# Substitutions in a minibinder against a MarR family regulator

The target was a MarR family EPS-associated transcriptional regulator from Sphingomonadales.

Target sequence: MARLSERESLDYELMLLLEQNPELSQRELSRRLGISLGRVNYCLQALAAKGWVKLENFRQSSHKQRYIYALTPDGIASKGAMTGRFLKRKLAEYDHLKAQIALLERELPKRGGDAK

Starting binder sequence: MTEELERIRDQLLATDPDDLDGAADLILLFYIAAHRTAKRVIEANPRLARPVRRAVRRLDRASSRIGDDPGFTPRRLAAAAERFIRRLERVAG

Predicted complex (target, then binder):
Amino acid sequence: MARLSERESLDYELMLLLEQNPELSQRELSRRLGISLGRVNYCLQALAAKGWVKLENFRQSSHKQRYIYALTPDGIASKGAMTGRFLKRKLAEYDHLKAQIALLERELPKRGGDAK
Amino acid sequence: MTEELERIRDQLLATDPDDLDGAADLILLFYIAAHRTAKRVIEANPRLARPVRRAVRRLDRASSRIGDDPGFTPRRLAAAAERFIRRLERVAG
């Protein structure tokens, strides 16, 4: 099973966040994903074009129109099909981080100052 | 035919520059409405498919550039919306 590309992983993360927290604004999504507001907007455009996400009107205050981004049935199915490939990407990231930590641990002095 | 698109463009023009969430939602709504309108135009007159799809591709490219520029504003979004509406009217007129 091939792991997701960087773009496919962003699509999956966005859908995962929306499934868990459908009321997140685009600015909140931007902060959580560590990407620009414009990039979130572009990704949401792509998901909507695929029919995976739709906008639903939701009132929050008397002066602001609020929208939520709901996964469609196709979006839920597509996200489900991507889950194994996303996990494979995350396991690769975990292995890389684990190797980096091991390198740093070898750089630490041993307790007891044996080199003295 | 373009009434929904014009309404969203006008909402963008009226958006406070500080209301980034509102602007982002409106351009997303515009994008969705634009694709839906383009589909309807092509279905009603398949001979218009090539020029209508070209107008959609230009909107997509403009949206992509705006997404890469952290200085994007409601006025720039409204300008992109207006260009799409005018291209669609020329093709369908």

All structures and binding effects described here were predicted by computation, and none was measured experimentally.

## Glutamate 43 to arginine

Binder Glu43, in helix 2, had no stable target contact. The variant scored level with the reference, the best design so far and initially the starting binder. Arg43 made no lasting contact either, so the charge reversal probably lay too far away to matter.

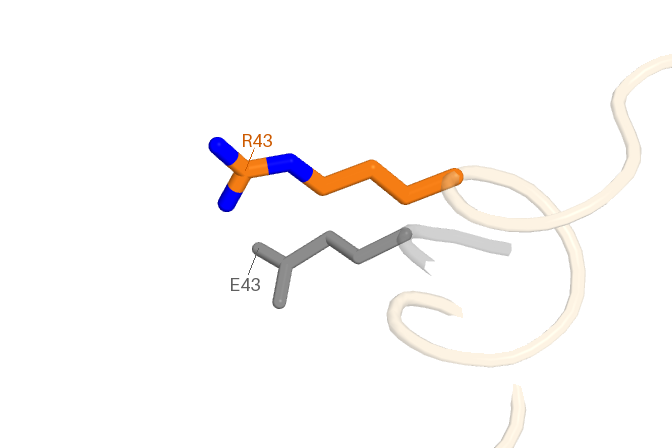
Glutamate 43 to arginine, with the old side chain gray and the new one orange; target residues, blue in the close-ups, are too distant to appear here. Dashes in these pictures mark polar contacts in a single prediction; the description keeps to bonds found in a majority of the models.

## Leucine 29 to phenylalanine and glycine 67 to alanine

Binder Leu29, in helix 2, lay against target Leu55 and Tyr67, while the backbone of Gly67, in helix 3, hydrogen-bonded to target Ser36. The pair was predicted to be neutral. Phe29 kept the same partners, and Ala67 traded the hydrogen bond for contact with target Tyr42, possibly an even exchange.

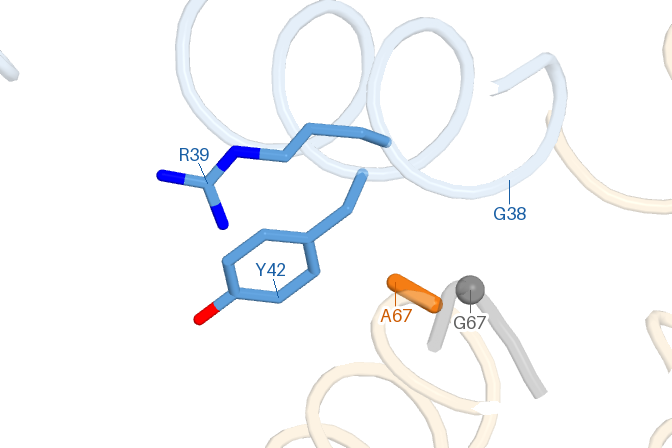
Glycine 67 to alanine, with target Gly38, Arg39 and Tyr42.

## Aspartate 19 to proline and leucine 28 to methionine

Binder Asp19, in a loop, grazed target Lys64, and Leu28, in helix 2, nestled among target Leu44, Gln45, Leu55 and Tyr69. A large predicted loss followed. The binder shifted, Pro19 had no stable partner, and Met28 lost target Leu55. Proline may have constrained the loop, but this variant could not separate the substitutions.

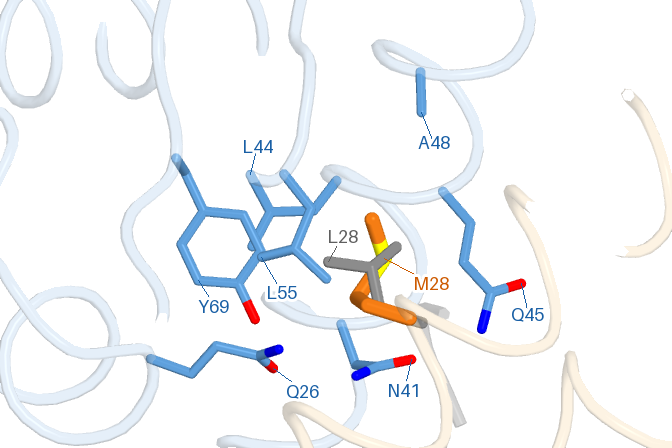
Leucine 28 to methionine, with target Leu44, Gln45, Leu55 and Tyr69.

## Leucine 28 to serine

Binder Leu28 occupied the largely nonpolar patch around target Leu44, Leu55 and Tyr69. Serine was predicted to be neutral. It hydrogen-bonded to target Gln26 and Asn41, and binder Asp19 gained a salt bridge to target Lys64. These may have offset the lost packing and the broken bond between binder Asp25 and target Gln26.

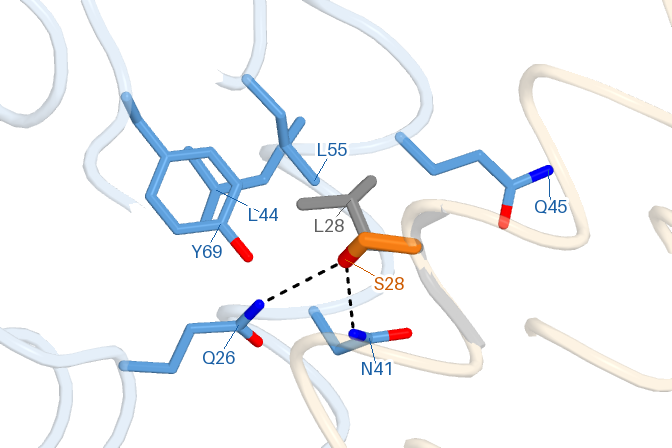
Leucine 28 to serine, with target Gln26, Asn41, Leu44 and Leu55.

## Leucine 29 to methionine

Binder Leu29 rested on the target's strand residues Leu55 and Tyr67. The variant scored about the same as the reference. Met29 retained both partners, suggesting that this surface accepted hydrophobic side chains of different shapes.

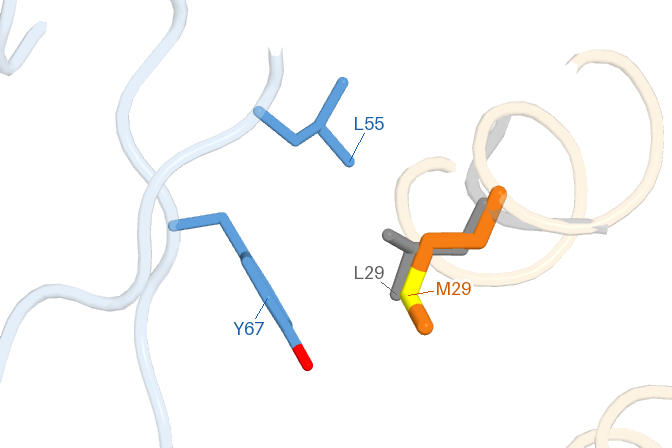
Leucine 29 to methionine, with target Leu55 and Tyr67.

## Leucine 28 to asparagine

Binder Leu28 spanned target helix residues Leu44 and Gln45 and strand residues Leu55 and Tyr69. Asparagine underperformed in silico. It touched Gln45 and hydrogen-bonded to Tyr69 but lost both leucines, and binder Ala24 lost its backbone bonds to target Gln26 and Asn41. Unlike serine, it apparently gave too little in return.

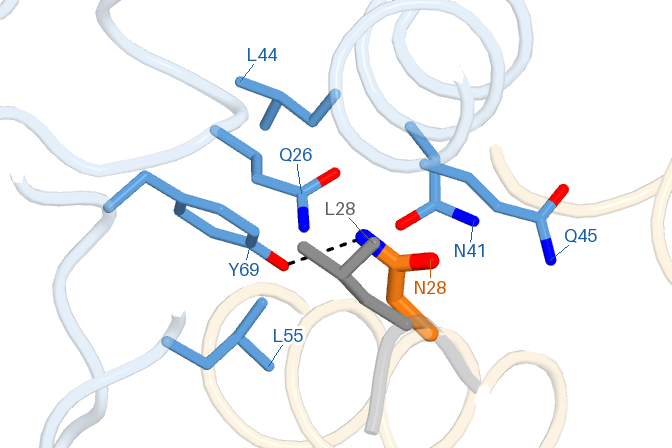
Leucine 28 to asparagine, with target Gln26, Asn41, Gln45 and Tyr69.

## Leucine 28 to arginine and phenylalanine 72 to isoleucine

Binder Leu28 sat in the target's Leu44 and Leu55 patch, and Phe72, in a loop, leaned on target Leu37. The variant scored far below the reference. No reliable binding arrangement emerged. A long, charged side chain plausibly fitted the patch poorly, although Ile72 could have contributed.

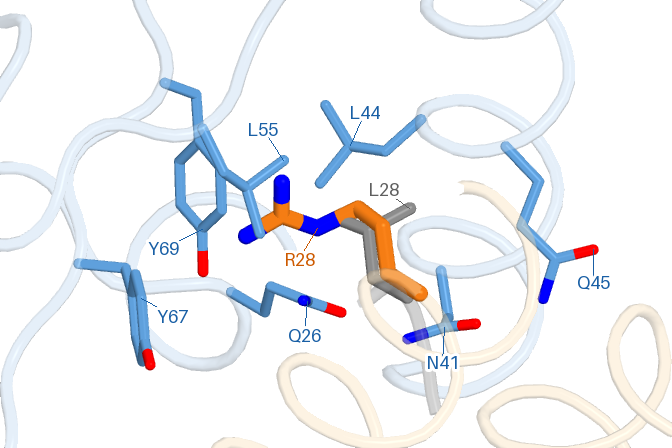
Leucine 28 to arginine, laid onto the reference pose, with target Leu44, Leu55 and Tyr69.

## Leucine 28 to methionine

Binder Leu28 contacted target Leu44, Gln45, Leu55 and Tyr69. On its own, methionine brought no clear predicted change. It kept all these partners, as suits a flexible nonpolar residue of similar size. The earlier large loss therefore pointed to Pro19, alone or combined with Met28.

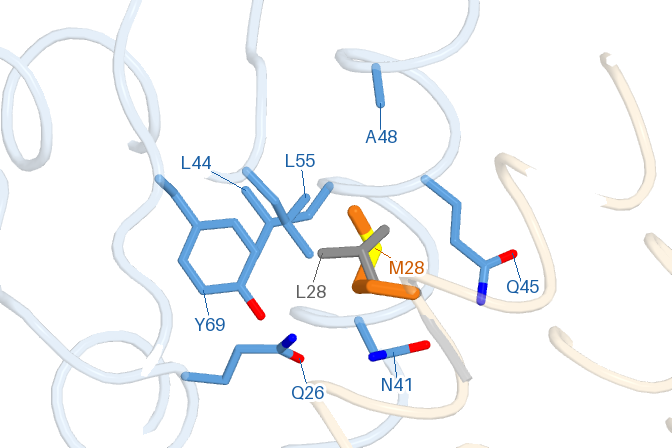
Leucine 28 to methionine, with target Leu44, Gln45, Leu55 and Tyr69.

## Leucine 28 to arginine and tyrosine 31 to aspartate

Binder Leu28 and Tyr31, a turn apart in helix 2, both touched target Gln45, with Leu28 also reaching the nonpolar patch. The pair was predicted to be strongly deleterious. Again the binder could not be placed reliably. Arg28, common to both such variants, was the likely cause, though it was never tested alone.

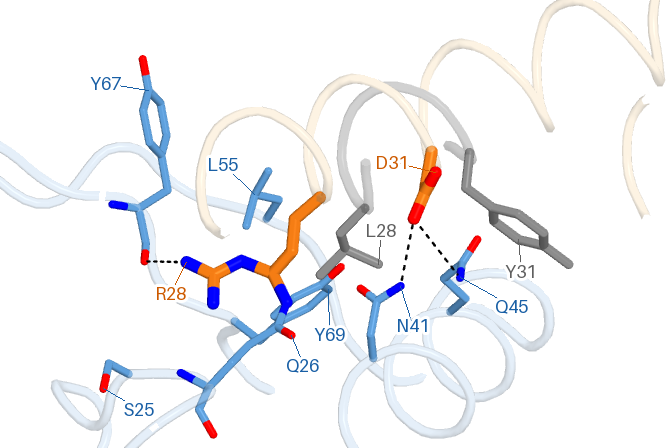
Leucine 28 to arginine and tyrosine 31 to aspartate, with target Asn41, Gln45, Leu55 and Tyr69.

## Tyrosine 31 to leucine and isoleucine 32 to threonine

In binder helix 2, Tyr31 lay on target Gln45 and Ile32 on target Ala48. The variant matched the reference in silico. Leu31 kept Gln45, whereas Thr32 only brushed Gln45 and Ala48. New contact between binder His35 and target Gln45 may have compensated for looser packing.

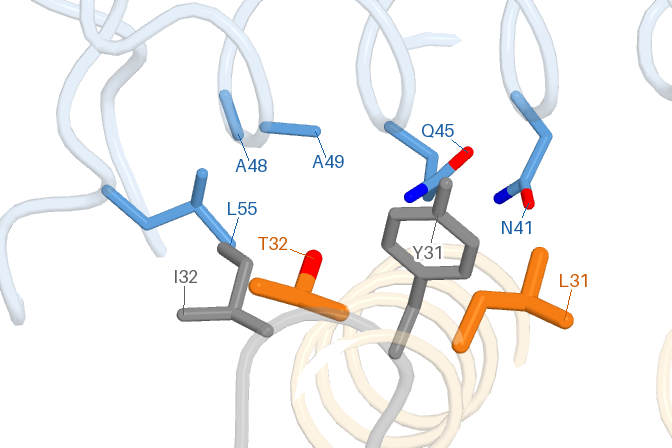
Tyrosine 31 to leucine and isoleucine 32 to threonine, with target Gln45 and Ala48.

## Leucine 20 to phenylalanine and isoleucine 27 to asparagine

In binder helix 2, Leu20 contacted target Arg27 and Leu37, and Ile27 skimmed target Asn41. The predicted effect was neutral. Phe20 kept only a faint contact with Arg27, while Asn27 hydrogen-bonded to Asn41 and binder Asp68 engaged target Ser36 and Leu37. The gains and losses may have cancelled.

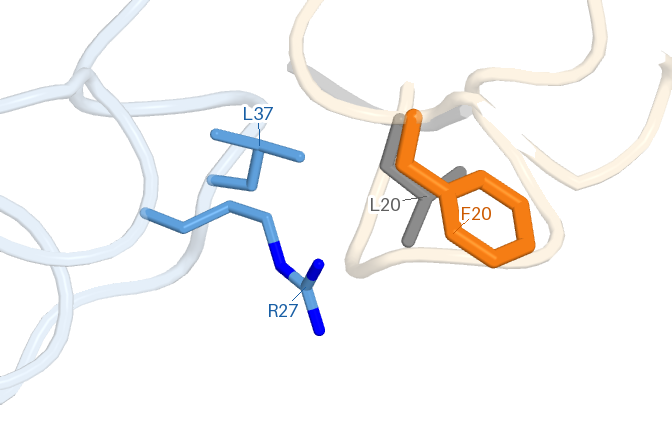
Leucine 20 to phenylalanine, with target Arg27 and Leu37.

## Aspartate 21 to histidine

Binder Asp21, in helix 2, formed a salt bridge with target Arg27. Histidine produced a predicted loss. It lay against target Ser25 instead, and binder Leu20, Ala24 and Phe72 also lost packing. Removing the negative charge opposite Arg27 probably loosened this end of the interface.

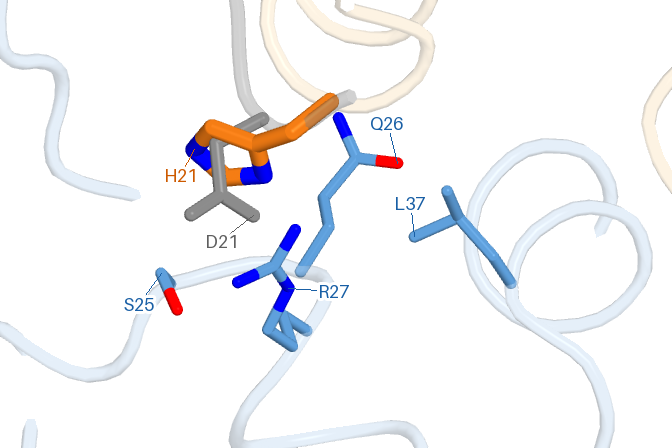
Aspartate 21 to histidine, with target Ser25 and Arg27.

## Aspartate 25 to proline and glycine 67 to histidine

Binder Asp25, in helix 2, hydrogen-bonded to target Gln26 and Tyr69 and touched target Tyr67; the backbone of binder Gly67 bonded to target Ser36. The variant underperformed by a wide margin in silico. The binder moved, leaving Pro25 without stable contacts and His67 against target Gln26, Ile68 and Tyr69. Proline lacks aspartate's carboxylate and disrupts helices, making it a plausible cause, but neither substitution was isolated.

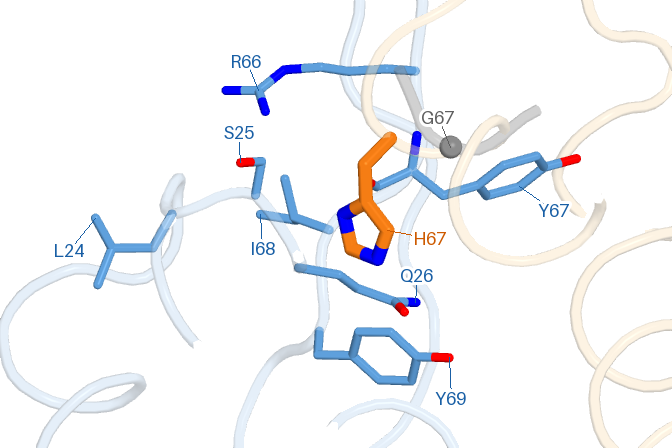
Glycine 67 to histidine, with the reference binder laid onto the new pose and target Gln26, Ile68 and Tyr69 shown.

## Isoleucine 32 to valine

Binder Ile32 covered target Ala48. Valine was predicted to be neutral. The shorter side chain only grazed target Ala48 and Leu55, suggesting, as threonine had, that tight packing here was dispensable.

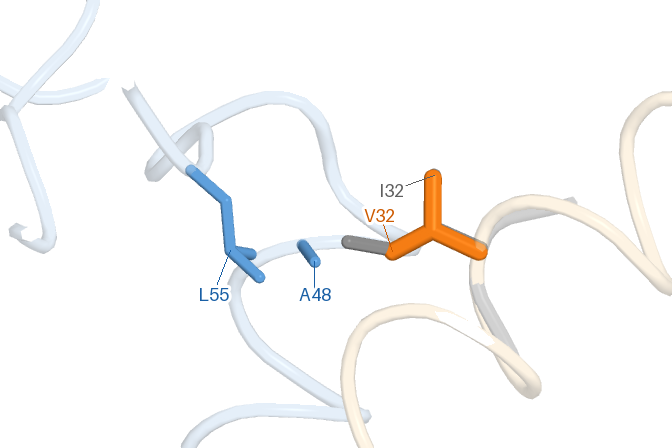
Isoleucine 32 to valine, with target Ala48 and Leu55.

## Leucine 28 to alanine

Binder Leu28 filled the space between target Leu44, Gln45, Leu55 and Tyr69. The variant scored below the reference. Ala28 made only marginal contacts, and binder Asp25 lost its bond to target Gln26. Alanine probably surrendered leucine's packing without offering serine's compensating hydrogen bonds.

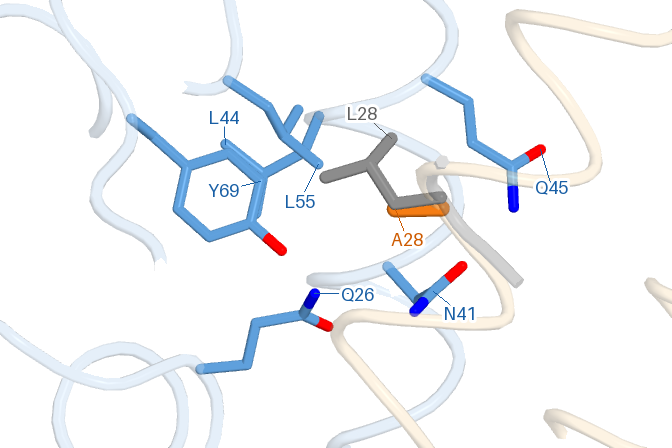
Leucine 28 to alanine, with target Gln26, Asn41, Gln45 and Tyr69.

## Glycine 67 to leucine

Binder Gly67, lacking a side chain, hydrogen-bonded to target Ser36 through its backbone. Leucine gave a predicted gain, and the variant became the reference. Leu67 settled against target Leu37, Gly38 and Asn41, while binder Asp68 hydrogen-bonded to target Ser36 and the Gly38 backbone. Leucine probably covered a surface at the start of this target helix that glycine and alanine were too small to fill.

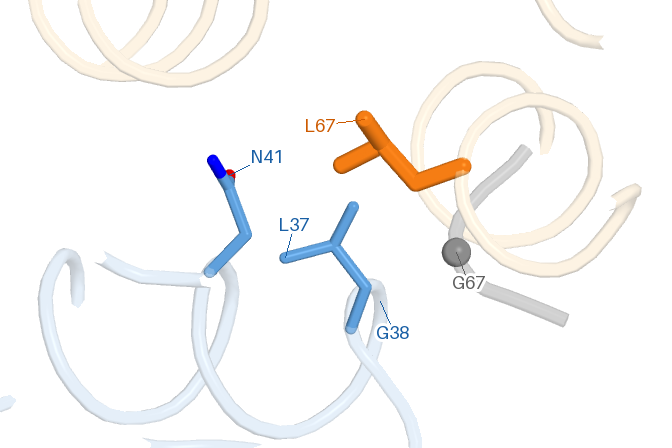
Glycine 67 to leucine, with the earlier binder laid onto the new pose and target Leu37, Gly38 and Asn41 shown.

## Alanine 55 to leucine and glutamate 82 to aspartate

Neither binder Ala55, in helix 3, nor Glu82, in helix 4, contacted the target consistently. The variant scored level with the Leu67 reference. Both replacements also stayed clear of the target, which likely explained the result.

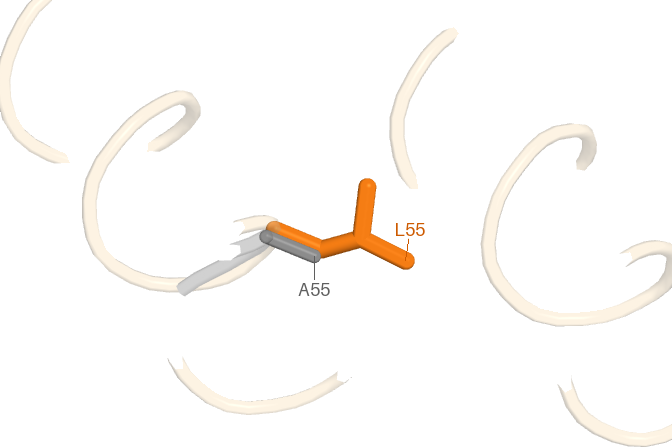
Alanine 55 to leucine, with no target residue near enough to draw.

## Tyrosine 31 to arginine and glutamate 82 to aspartate

Binder Tyr31 rested on target Gln45, while Glu82 lay outside the interface. The variant outperformed the reference in silico and replaced it, carrying both substitutions forward with Leu67. Arg31 hydrogen-bonded to target Asn41 and lay against Tyr42, a pairing suited to its long chain and polar tip. Binder Ile32 picked up target Gln45, and Ser64 bonded to the target's Gly38 backbone. Arg31 was the likelier source of the gain, since Asp82 had no stable contact and had appeared in a neutral variant, but it was not tested alone.

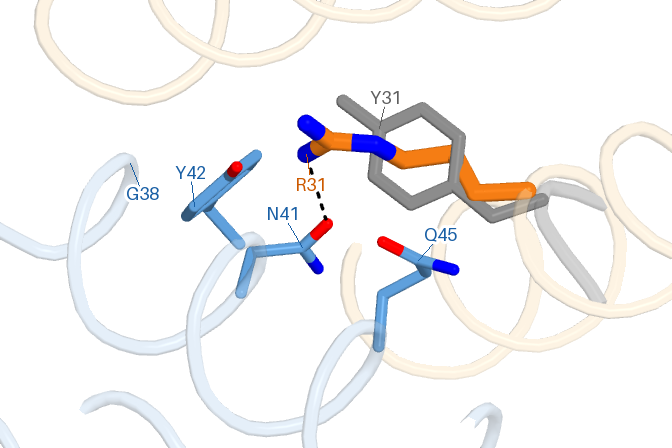
Tyrosine 31 to arginine, with target Gly38, Asn41, Tyr42 and Gln45.

## Aspartate 19 to glutamate

In the reference, binder Asp19 lay against target Lys64. Glutamate was predicted to be neutral and was not retained. It added a salt bridge to Lys64, perhaps worth little between flexible side chains at the interface edge.

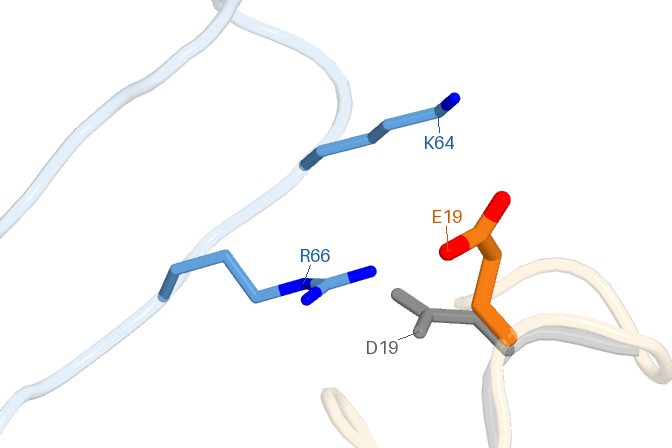
Aspartate 19 to glutamate, with target Lys64 and Arg66.

## Final design and preferences of the target

The best design combined tyrosine 31 to arginine, glycine 67 to leucine and glutamate 82 to aspartate. It scored far above the starting binder, with a confidently predicted interface.

Final binder sequence: MTEELERIRDQLLATDPDDLDGAADLILLFRIAAHRTAKRVIEANPRLARPVRRAVRRLDRASSRILDDPGFTPRRLAAAADRFIRRLERVAG

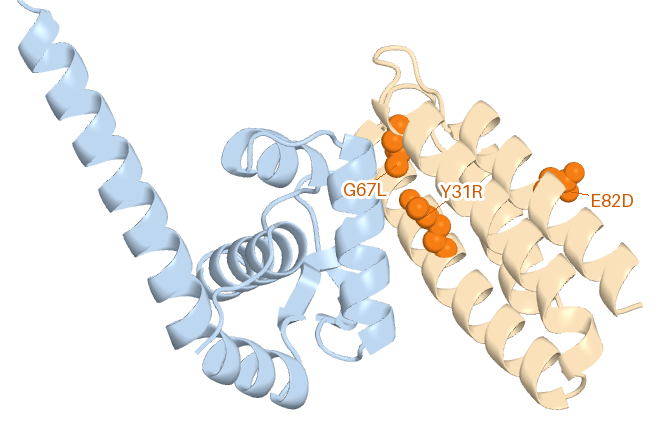
The final complex, with the target pale blue, the binder pale orange and the substituted side chains as orange spheres.

The predictions favored an interface carried by binder helix 2. Position 21 suited an acidic residue facing target Arg27. Ala24 and Asp25 supplied hydrogen bonds to target Gln26, Asn41 and Tyr69, although Ala24 was never varied and Asp25 never alone. Position 28 accepted leucine or methionine against target Leu44, Leu55 and Tyr69, or serine with its alternative hydrogen bonds. Position 29 tolerated several large hydrophobic residues over target Leu55 and Tyr67, and position 32 tolerated smaller side chains.

The predicted gains centered on the target helix running from Leu37 to Tyr42. They favored leucine at binder position 67, supported by hydrogen bonds from neighboring Asp68, and probably arginine at 31, reaching target Asn41 and Tyr42.

The predictions argued against alanine or asparagine at binder position 28 and histidine at 21. Arginine at 28 and proline at 19 or 25 also appeared best avoided, though each was tested only in combination. Substitutions away from the interface showed no predicted benefit of their own.